Researcher: Which surface of the target, an HPt domain-containing protein from Pseudomonadota, does this 70-residue minibinder cover?

The target is: MPTTPPPPPINRHWVLEQIGDDEDLLREIAAVFMLDSPDLRQRLADCLSSGDAAALHATAHCAKSAVGNFGSPLAVAAAVALEEAAKTGDTAALPALTTQLCSALLSVEEALQREVLNP

The starting binder is: SRARELRSRIRGVLKFIFGYFAVKQKYEAAMAAGRYGEAREHKEELDRNAETYQEKLRELRRLIRQLEAL

A model of the two together, with the target as the first chain:
């Protein structure tokens, strides 16, 4: 059991600082992520099932960039881990790491819905 | 599809917007570190792109509205 709580899926305050406290822009960026993230999750699953490690690596890289905009250390770490495993050919790790990234993407989606789009 | 095309354009616009913020962060870090020559280069880039950045914000809002109307 961890001795500290896990970091939250997003950091709303941090994001606002990066974009000049522009609440409207935050909502717009979040709305785009809500459209992109389900597609990223589907592509991750498809790349894994097809064995296309290069596509998995590229998709994990896209996910890393997307979640990095929201102060999402757990999601970024999940994307980095999958990106590295796909790059180095650690095929045994890919199913678990893909699941971890998909779950992290869902957590970011839920947090954006709760904290930004329907606060 | 139209929705896919709009999302692709939105992604490109966001890449520009966040690229602009990344240069702003480099400028602030260089200023804090006393690297004033480096900071000047970043400031010049920010100044060159300031009008384009505002155009990208407007384009982003327009594209999102179009996507939501689908």
């Amino acid at each position: 059991m961890p001795t500290t709580p896990p970091p939250p899926p997003i950091n709303r305050h941090w994001v606002l600082e990066q974009i000049g406290d522009d609440e409207d822009l935050l909502r717009e960026i979040a709305a785009v992520f809500m459209l992109d993230s389900p597609d990223l999750r589907q592509r991750l699953a498809d790349c894994l099932s097809s064995g296309d490690a290069a596509a998995l690596h590229a998709t994990a890289h896209c996910a890393k960039s997307a979640v990095g905009n929201f102060g999402s250390p757990l999601a970024v770490a999940a994307a980095v881990a999958l990106e590295e495993a796909a790059k180095t050919g650690d095929t045994a790790a890919l199913p678990a790491l893909t699941t971890q990234l998909c779950s992290a993407l869902l957590s970011v989606e839920e947090a954006l819905q709760r904290e930004v789009l329907n606060p | 599809s139209r929705a896919r095309e709009l999302r692709s354009r939105i992604r490109g616009v966001l890449k520009f917007i966040f690229g602009y913020f990344a240069v702003k962060q480099k400028y602030e870090a260089a200023m804090a570190a006393g690297r004033y020559g480096e900071a000047r280069e970043h400031k010049e880039e920010l100044d060159r792109n300031a009008e384009t950045y505002q155009e990208k914000l407007r384009e982003l809002r327009r594209l999102i509205r179009q996507l939501e109307a689908l």

Modeller: A mostly helical face, where hydrophobic side chains lie among acidic and other polar ones. Every structure and binding effect discussed here is computed, and none is measured.

Researcher: What does Arg61→Ala do, in the binder's second helix?

Modeller: It is expected to reduce affinity. Neither version has a reliable placement on the target, so contacts cannot say why. The start remains the parent, the best design so far, on which each mutant is built.

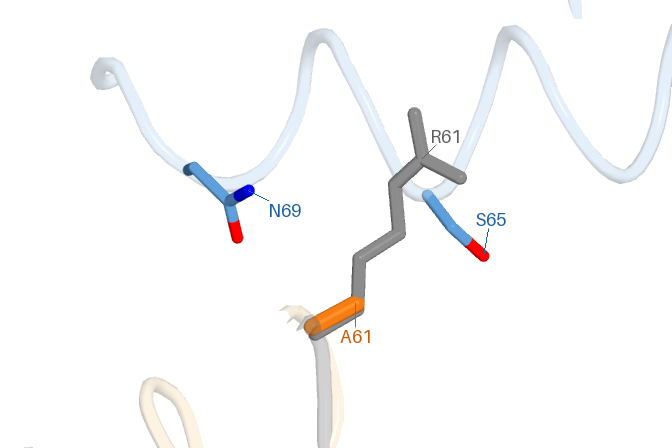
Arg61→Ala near target Ser65 and Asn69, with the parent overlaid on the mutant's pose, the old side chain gray, the new one orange and target residues blue. These views use one predicted model apiece and draw its polar contacts as dashes; the description keeps to bonds found in a majority of the models.

Researcher: And Phe21→Leu, in the first helix?

Modeller: The calculation disfavors it. An aromatic ring gives way to a smaller branched group, but the binding geometry stays uncertain.

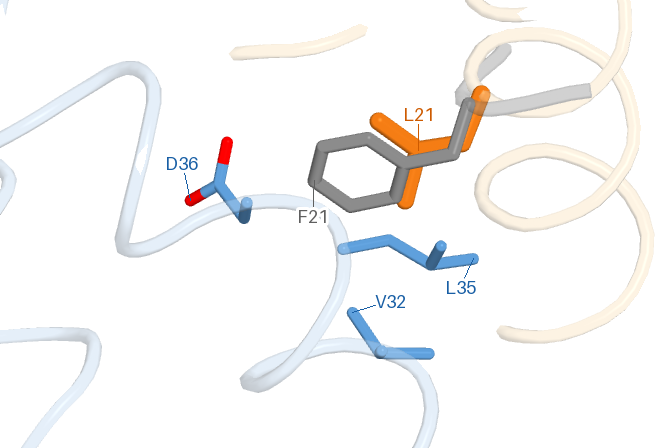
Phe21→Leu near target Val32, Leu35 and Asp36, with the parent overlaid on the mutant's pose.

Researcher: What about a charge there, Phe21→Arg?

Modeller: That is predicted to be deleterious, again without a dependable pose to interpret. Phe21 stays.

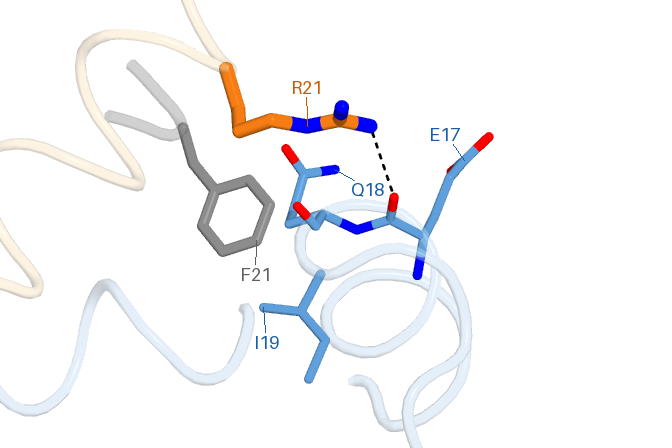
Phe21→Arg beside target Glu17, Gln18 and Ile19.

Researcher: And changing both positions, Phe21→Val + Arg61→Leu?

Modeller: This mutant is expected to be a weaker binder. Its placement is unresolved, and neither mutation can be singled out.

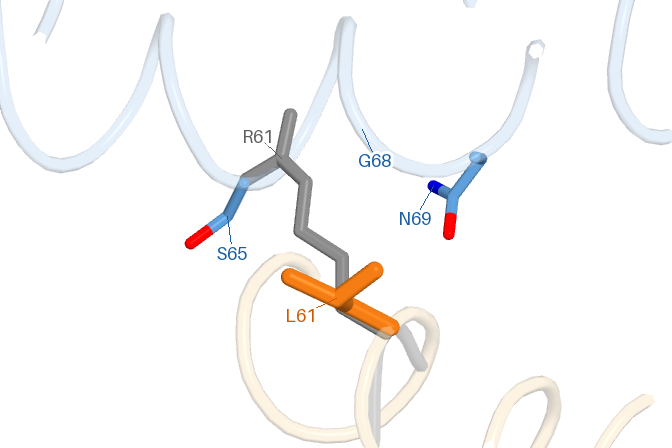
Arg61→Leu near target Ser65, Gly68 and Asn69, with the parent overlaid on the mutant's pose.

Researcher: How does Gln25→Arg + Ile64→Ala fare?

Modeller: It is expected to enhance affinity greatly, and becomes the parent. The binder now adopts a well-defined pose. Arg25, in the first helix, rests against target Gln18 and hydrogen-bonds to its backbone and side chain. Ala64, in the second, only grazes target Val32 and Leu35. The long arginine may supply an anchor while alanine relieves crowding, but the credit belongs to the pair.

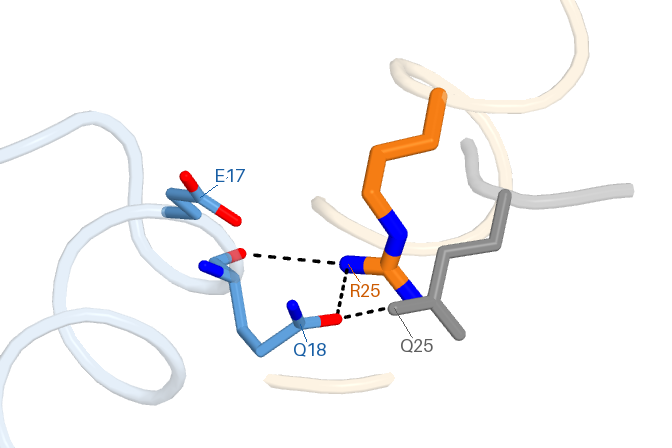
Gln25→Arg beside target Glu17 and Gln18.

Researcher: What about Phe18→Lys, in the first helix?

Modeller: It is predicted to be strongly deleterious. The ring lies against target Ile19, Ile29 and Asn69, and with lysine the pose becomes uncertain again. A flexible, charged side chain is probably a poor cover for those isoleucines.

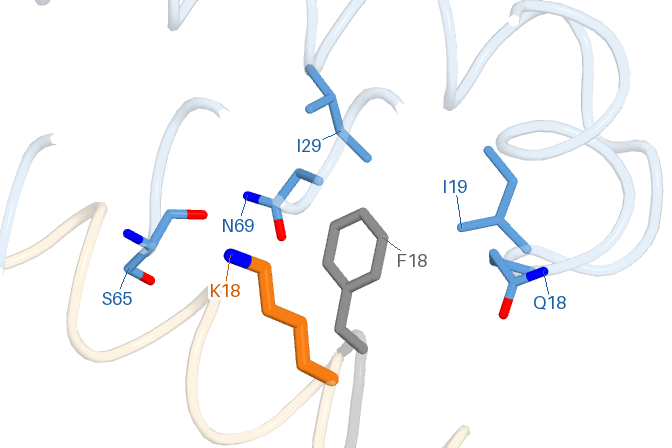
Phe18→Lys overlaid on the parent's pose, near target Gln18, Ile19, Ile29 and Asn69.

Researcher: And Leu60→Phe, in the second helix?

Modeller: The calculation favors it, and it is carried forward. Leucine scarcely reaches target Leu25, Glu28, Ile29 and Val32, whereas phenylalanine settles against them all. The larger ring seems to fill spare room over this mostly hydrophobic patch.

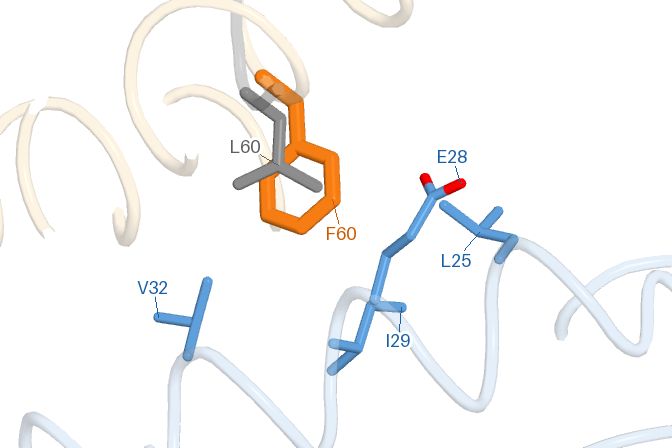
Leu60→Phe beside target Leu25, Glu28, Ile29 and Val32.

Researcher: What happens with Phe18→Ile + Arg25→Met?

Modeller: A much weaker binder is expected. Phe18 sits against target Gln18, Ile19, Ile29 and Asn69; isoleucine loses Ile29 and only brushes the rest. Met25 touches target Glu17 and Gln18 but cannot replace arginine's hydrogen bonds. Binder Arg4 also stops leaning on target Arg43. Lost packing and lost hydrogen bonding could both contribute.

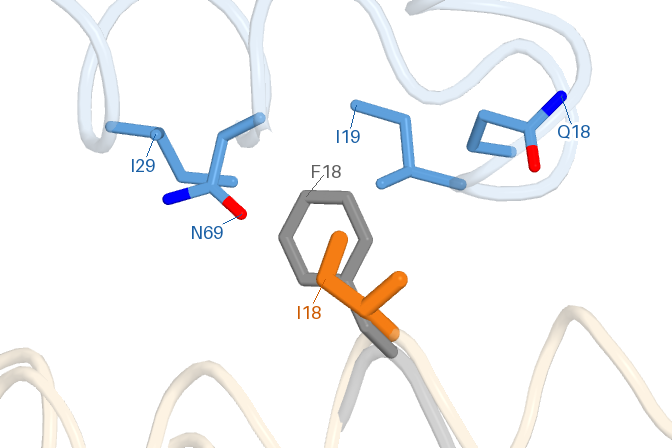
Phe18→Ile beside target Gln18, Ile19, Ile29 and Asn69.

Researcher: And Arg4→Ala, near the start of the first helix?

Modeller: It is predicted to be neutral, so the parent keeps Arg4. Arginine forms a salt bridge with target Asp39 but also lies against the positively charged target Arg43. Alanine makes no lasting contact, so an attraction and a repulsion may disappear together.

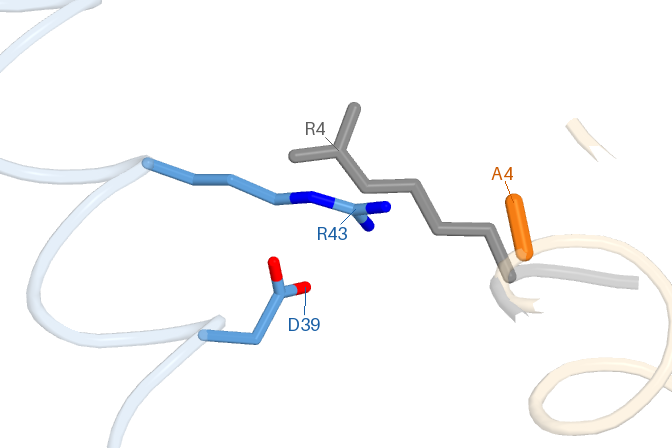
Arg4→Ala beside target Asp39 and Arg43.

Researcher: What about Arg11→His + Phe18→Asn, both in that helix?

Modeller: The pair is expected to reduce affinity. Position 11 trades a salt bridge to target Asp36 and contact with Cys62 for a hydrogen bond to target Ser65. Asn18 loses target Ile29 and only skims the ring's other partners. Elsewhere, binder Arg25 loses its bond to the target backbone, and binder Arg7 comes near the like charge of target Arg43. Losing the ring is a plausible cause, though it is not isolated here.

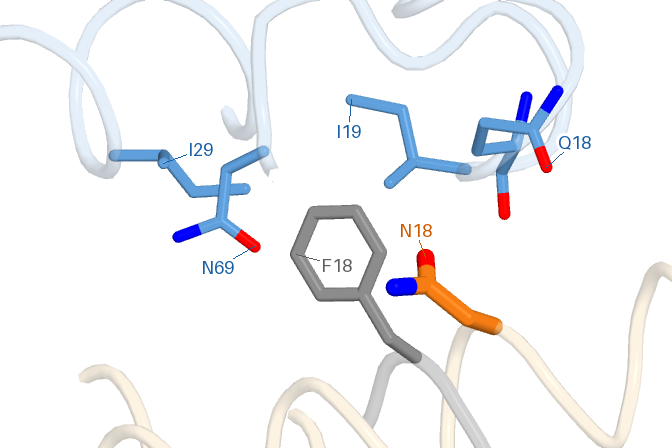
Phe18→Asn beside target Gln18, Ile19, Ile29 and Asn69.

Researcher: Back at position 21, what does Phe21→Ser do?

Modeller: It is disfavored by the calculation. The ring covers target Gln18, Ile19 and Gly20, where a helix runs into a loop. Serine keeps only Gln18, hydrogen-bonding to its backbone, while binder Arg25 loses its own bond to that backbone. The new bond apparently does not repay those losses.

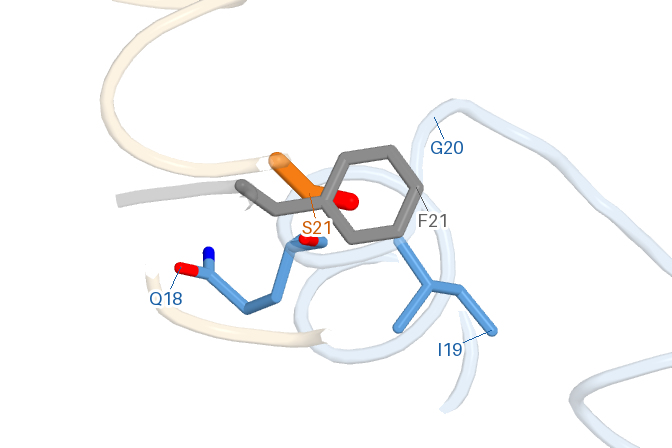
Phe21→Ser beside target Gln18, Ile19 and Gly20.

Researcher: And Arg7→Leu, in the first helix?

Modeller: This mutant is expected to be a stronger binder, and takes over as parent. Arginine makes salt bridges with target Asp36 and Asp39 and a hydrogen bond to the backbone of target Leu35. Leucine simply rests on Asp36, so the contacts alone do not explain the gain. Perhaps those salt bridges barely repay the cost of shedding water and immobilizing a long side chain.

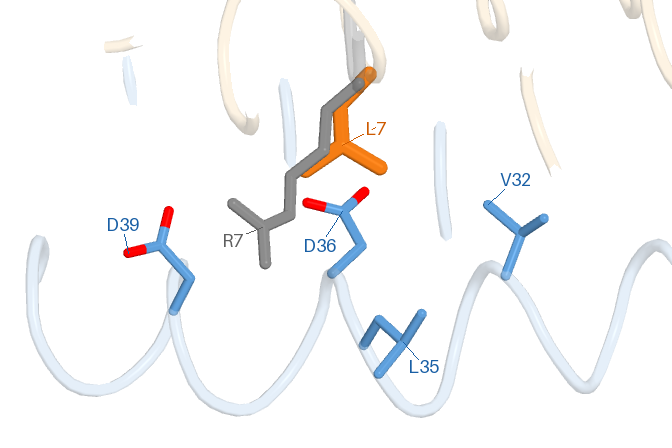
Arg7→Leu beside target Val32, Leu35, Asp36 and Asp39.

Researcher: How does Phe60→Thr fare?

Modeller: It is expected to reduce affinity sharply. Threonine hardly reaches target Leu25 and Glu28 and loses Ile29 and Val32 altogether, while binder Arg11 slips off target Cys62. Phenylalanine ranks above both leucine and threonine here, which suggests that the patch rewards hydrophobic bulk.

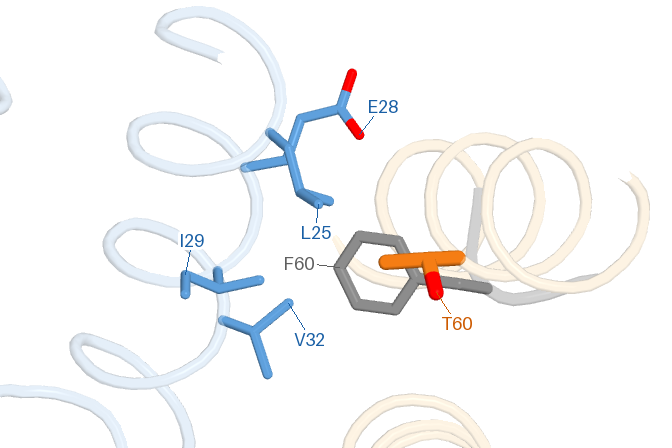
Phe60→Thr beside target Leu25, Glu28, Ile29 and Val32.

Researcher: What about Leu14→Phe, midway along the first helix?

Modeller: That is predicted to be deleterious. Either side chain lies against target Ile29, so the ring gains no new partner, and binder Arg11 loses its contact with target Cys62. The extra bulk may nudge the helix where leucine already fits.

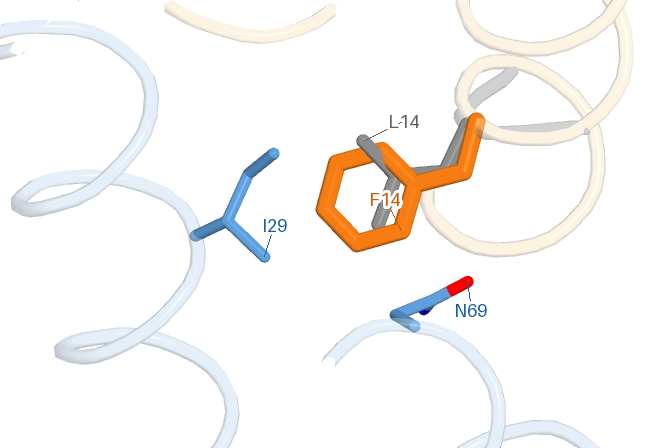
Leu14→Phe beside target Ile29 and Asn69.

Researcher: And Arg11→Gln?

Modeller: It is predicted to be beneficial, and joins the parent. Arginine's salt bridge to target Asp36 and contact with Cys62 give way to packing against target Ser65 and a hydrogen bond to Asn69. Binder Arg4 now pairs with Asp36 and touches target Leu40. Binder Phe18 gains target Trp14 but loses Ile29, and binder Arg25 no longer presses against target Gln18. A neutral amide seems to suit this polar spot, though the wider adjustments may contribute.

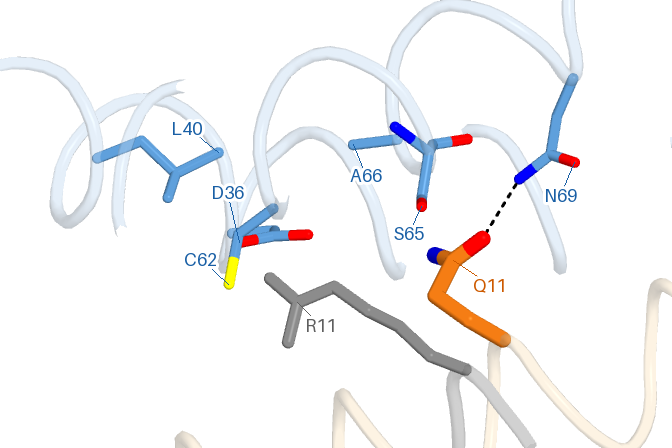
Arg11→Gln beside target Asp36, Cys62, Ser65 and Asn69.

Researcher: On that parent, what does Arg4→Gly do?

Modeller: Predicted affinity is essentially unchanged, and Arg4 stays. Glycine gives up the salt bridges to target Asp36 and Asp39 and the packing against Leu40 and Arg43, but also escapes Arg43's positive charge. As with alanine, the effects may roughly cancel.

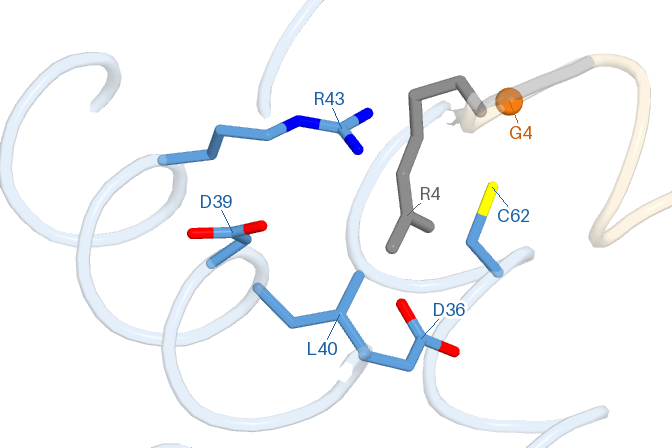
Arg4→Gly beside target Asp36, Asp39, Leu40 and Arg43.

Researcher: Which design ranks best overall?

Modeller: The one carrying Arg7→Leu + Gln25→Arg + Ile64→Ala + Leu60→Phe + Arg11→Gln. It is expected to be a far stronger binder than the start, and its interface is confidently modelled.

Its sequence is: SRARELLSRIQGVLKFIFGYFAVKRKYEAAMAAGRYGEAREHKEELDRNAETYQEKLREFRRLARQLEAL

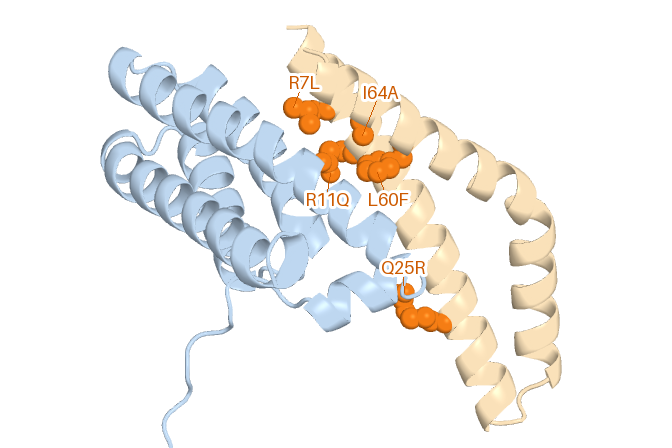
The final complex, with the target pale blue, the binder pale orange and side chains that differ from the start as orange spheres.

Researcher: So what does this target want from a binder?

Modeller: The predictions favor aromatic rings at three binder positions: Phe60 over target Leu25, Ile29 and Val32, Phe18 against target Trp14 and Ile19, and Phe21 across target Gln18 to Gly20. Binder Ile10, Leu14, Leu57 and Leu67 extend the hydrophobic contact, though of these only Leu14 is varied.

Around that core, they favor leucine at binder position 7 and glutamine at 11, facing target Ser65 and Asn69. Binder Arg25, favored together with the small Ala64, ends up hydrogen-bonded to target Gln18 and the backbone of Glu17. Binder Arg61 forms a salt bridge with target Glu28, while position 4 tolerates losing its side chain.

They disfavor replacing the three rings with smaller or polar side chains, and enlarging Leu14 to phenylalanine. Nor do they reward every salt bridge: near target Asp36 and Asp39, arginine is predicted to be either dispensable or outdone by a suitable uncharged residue.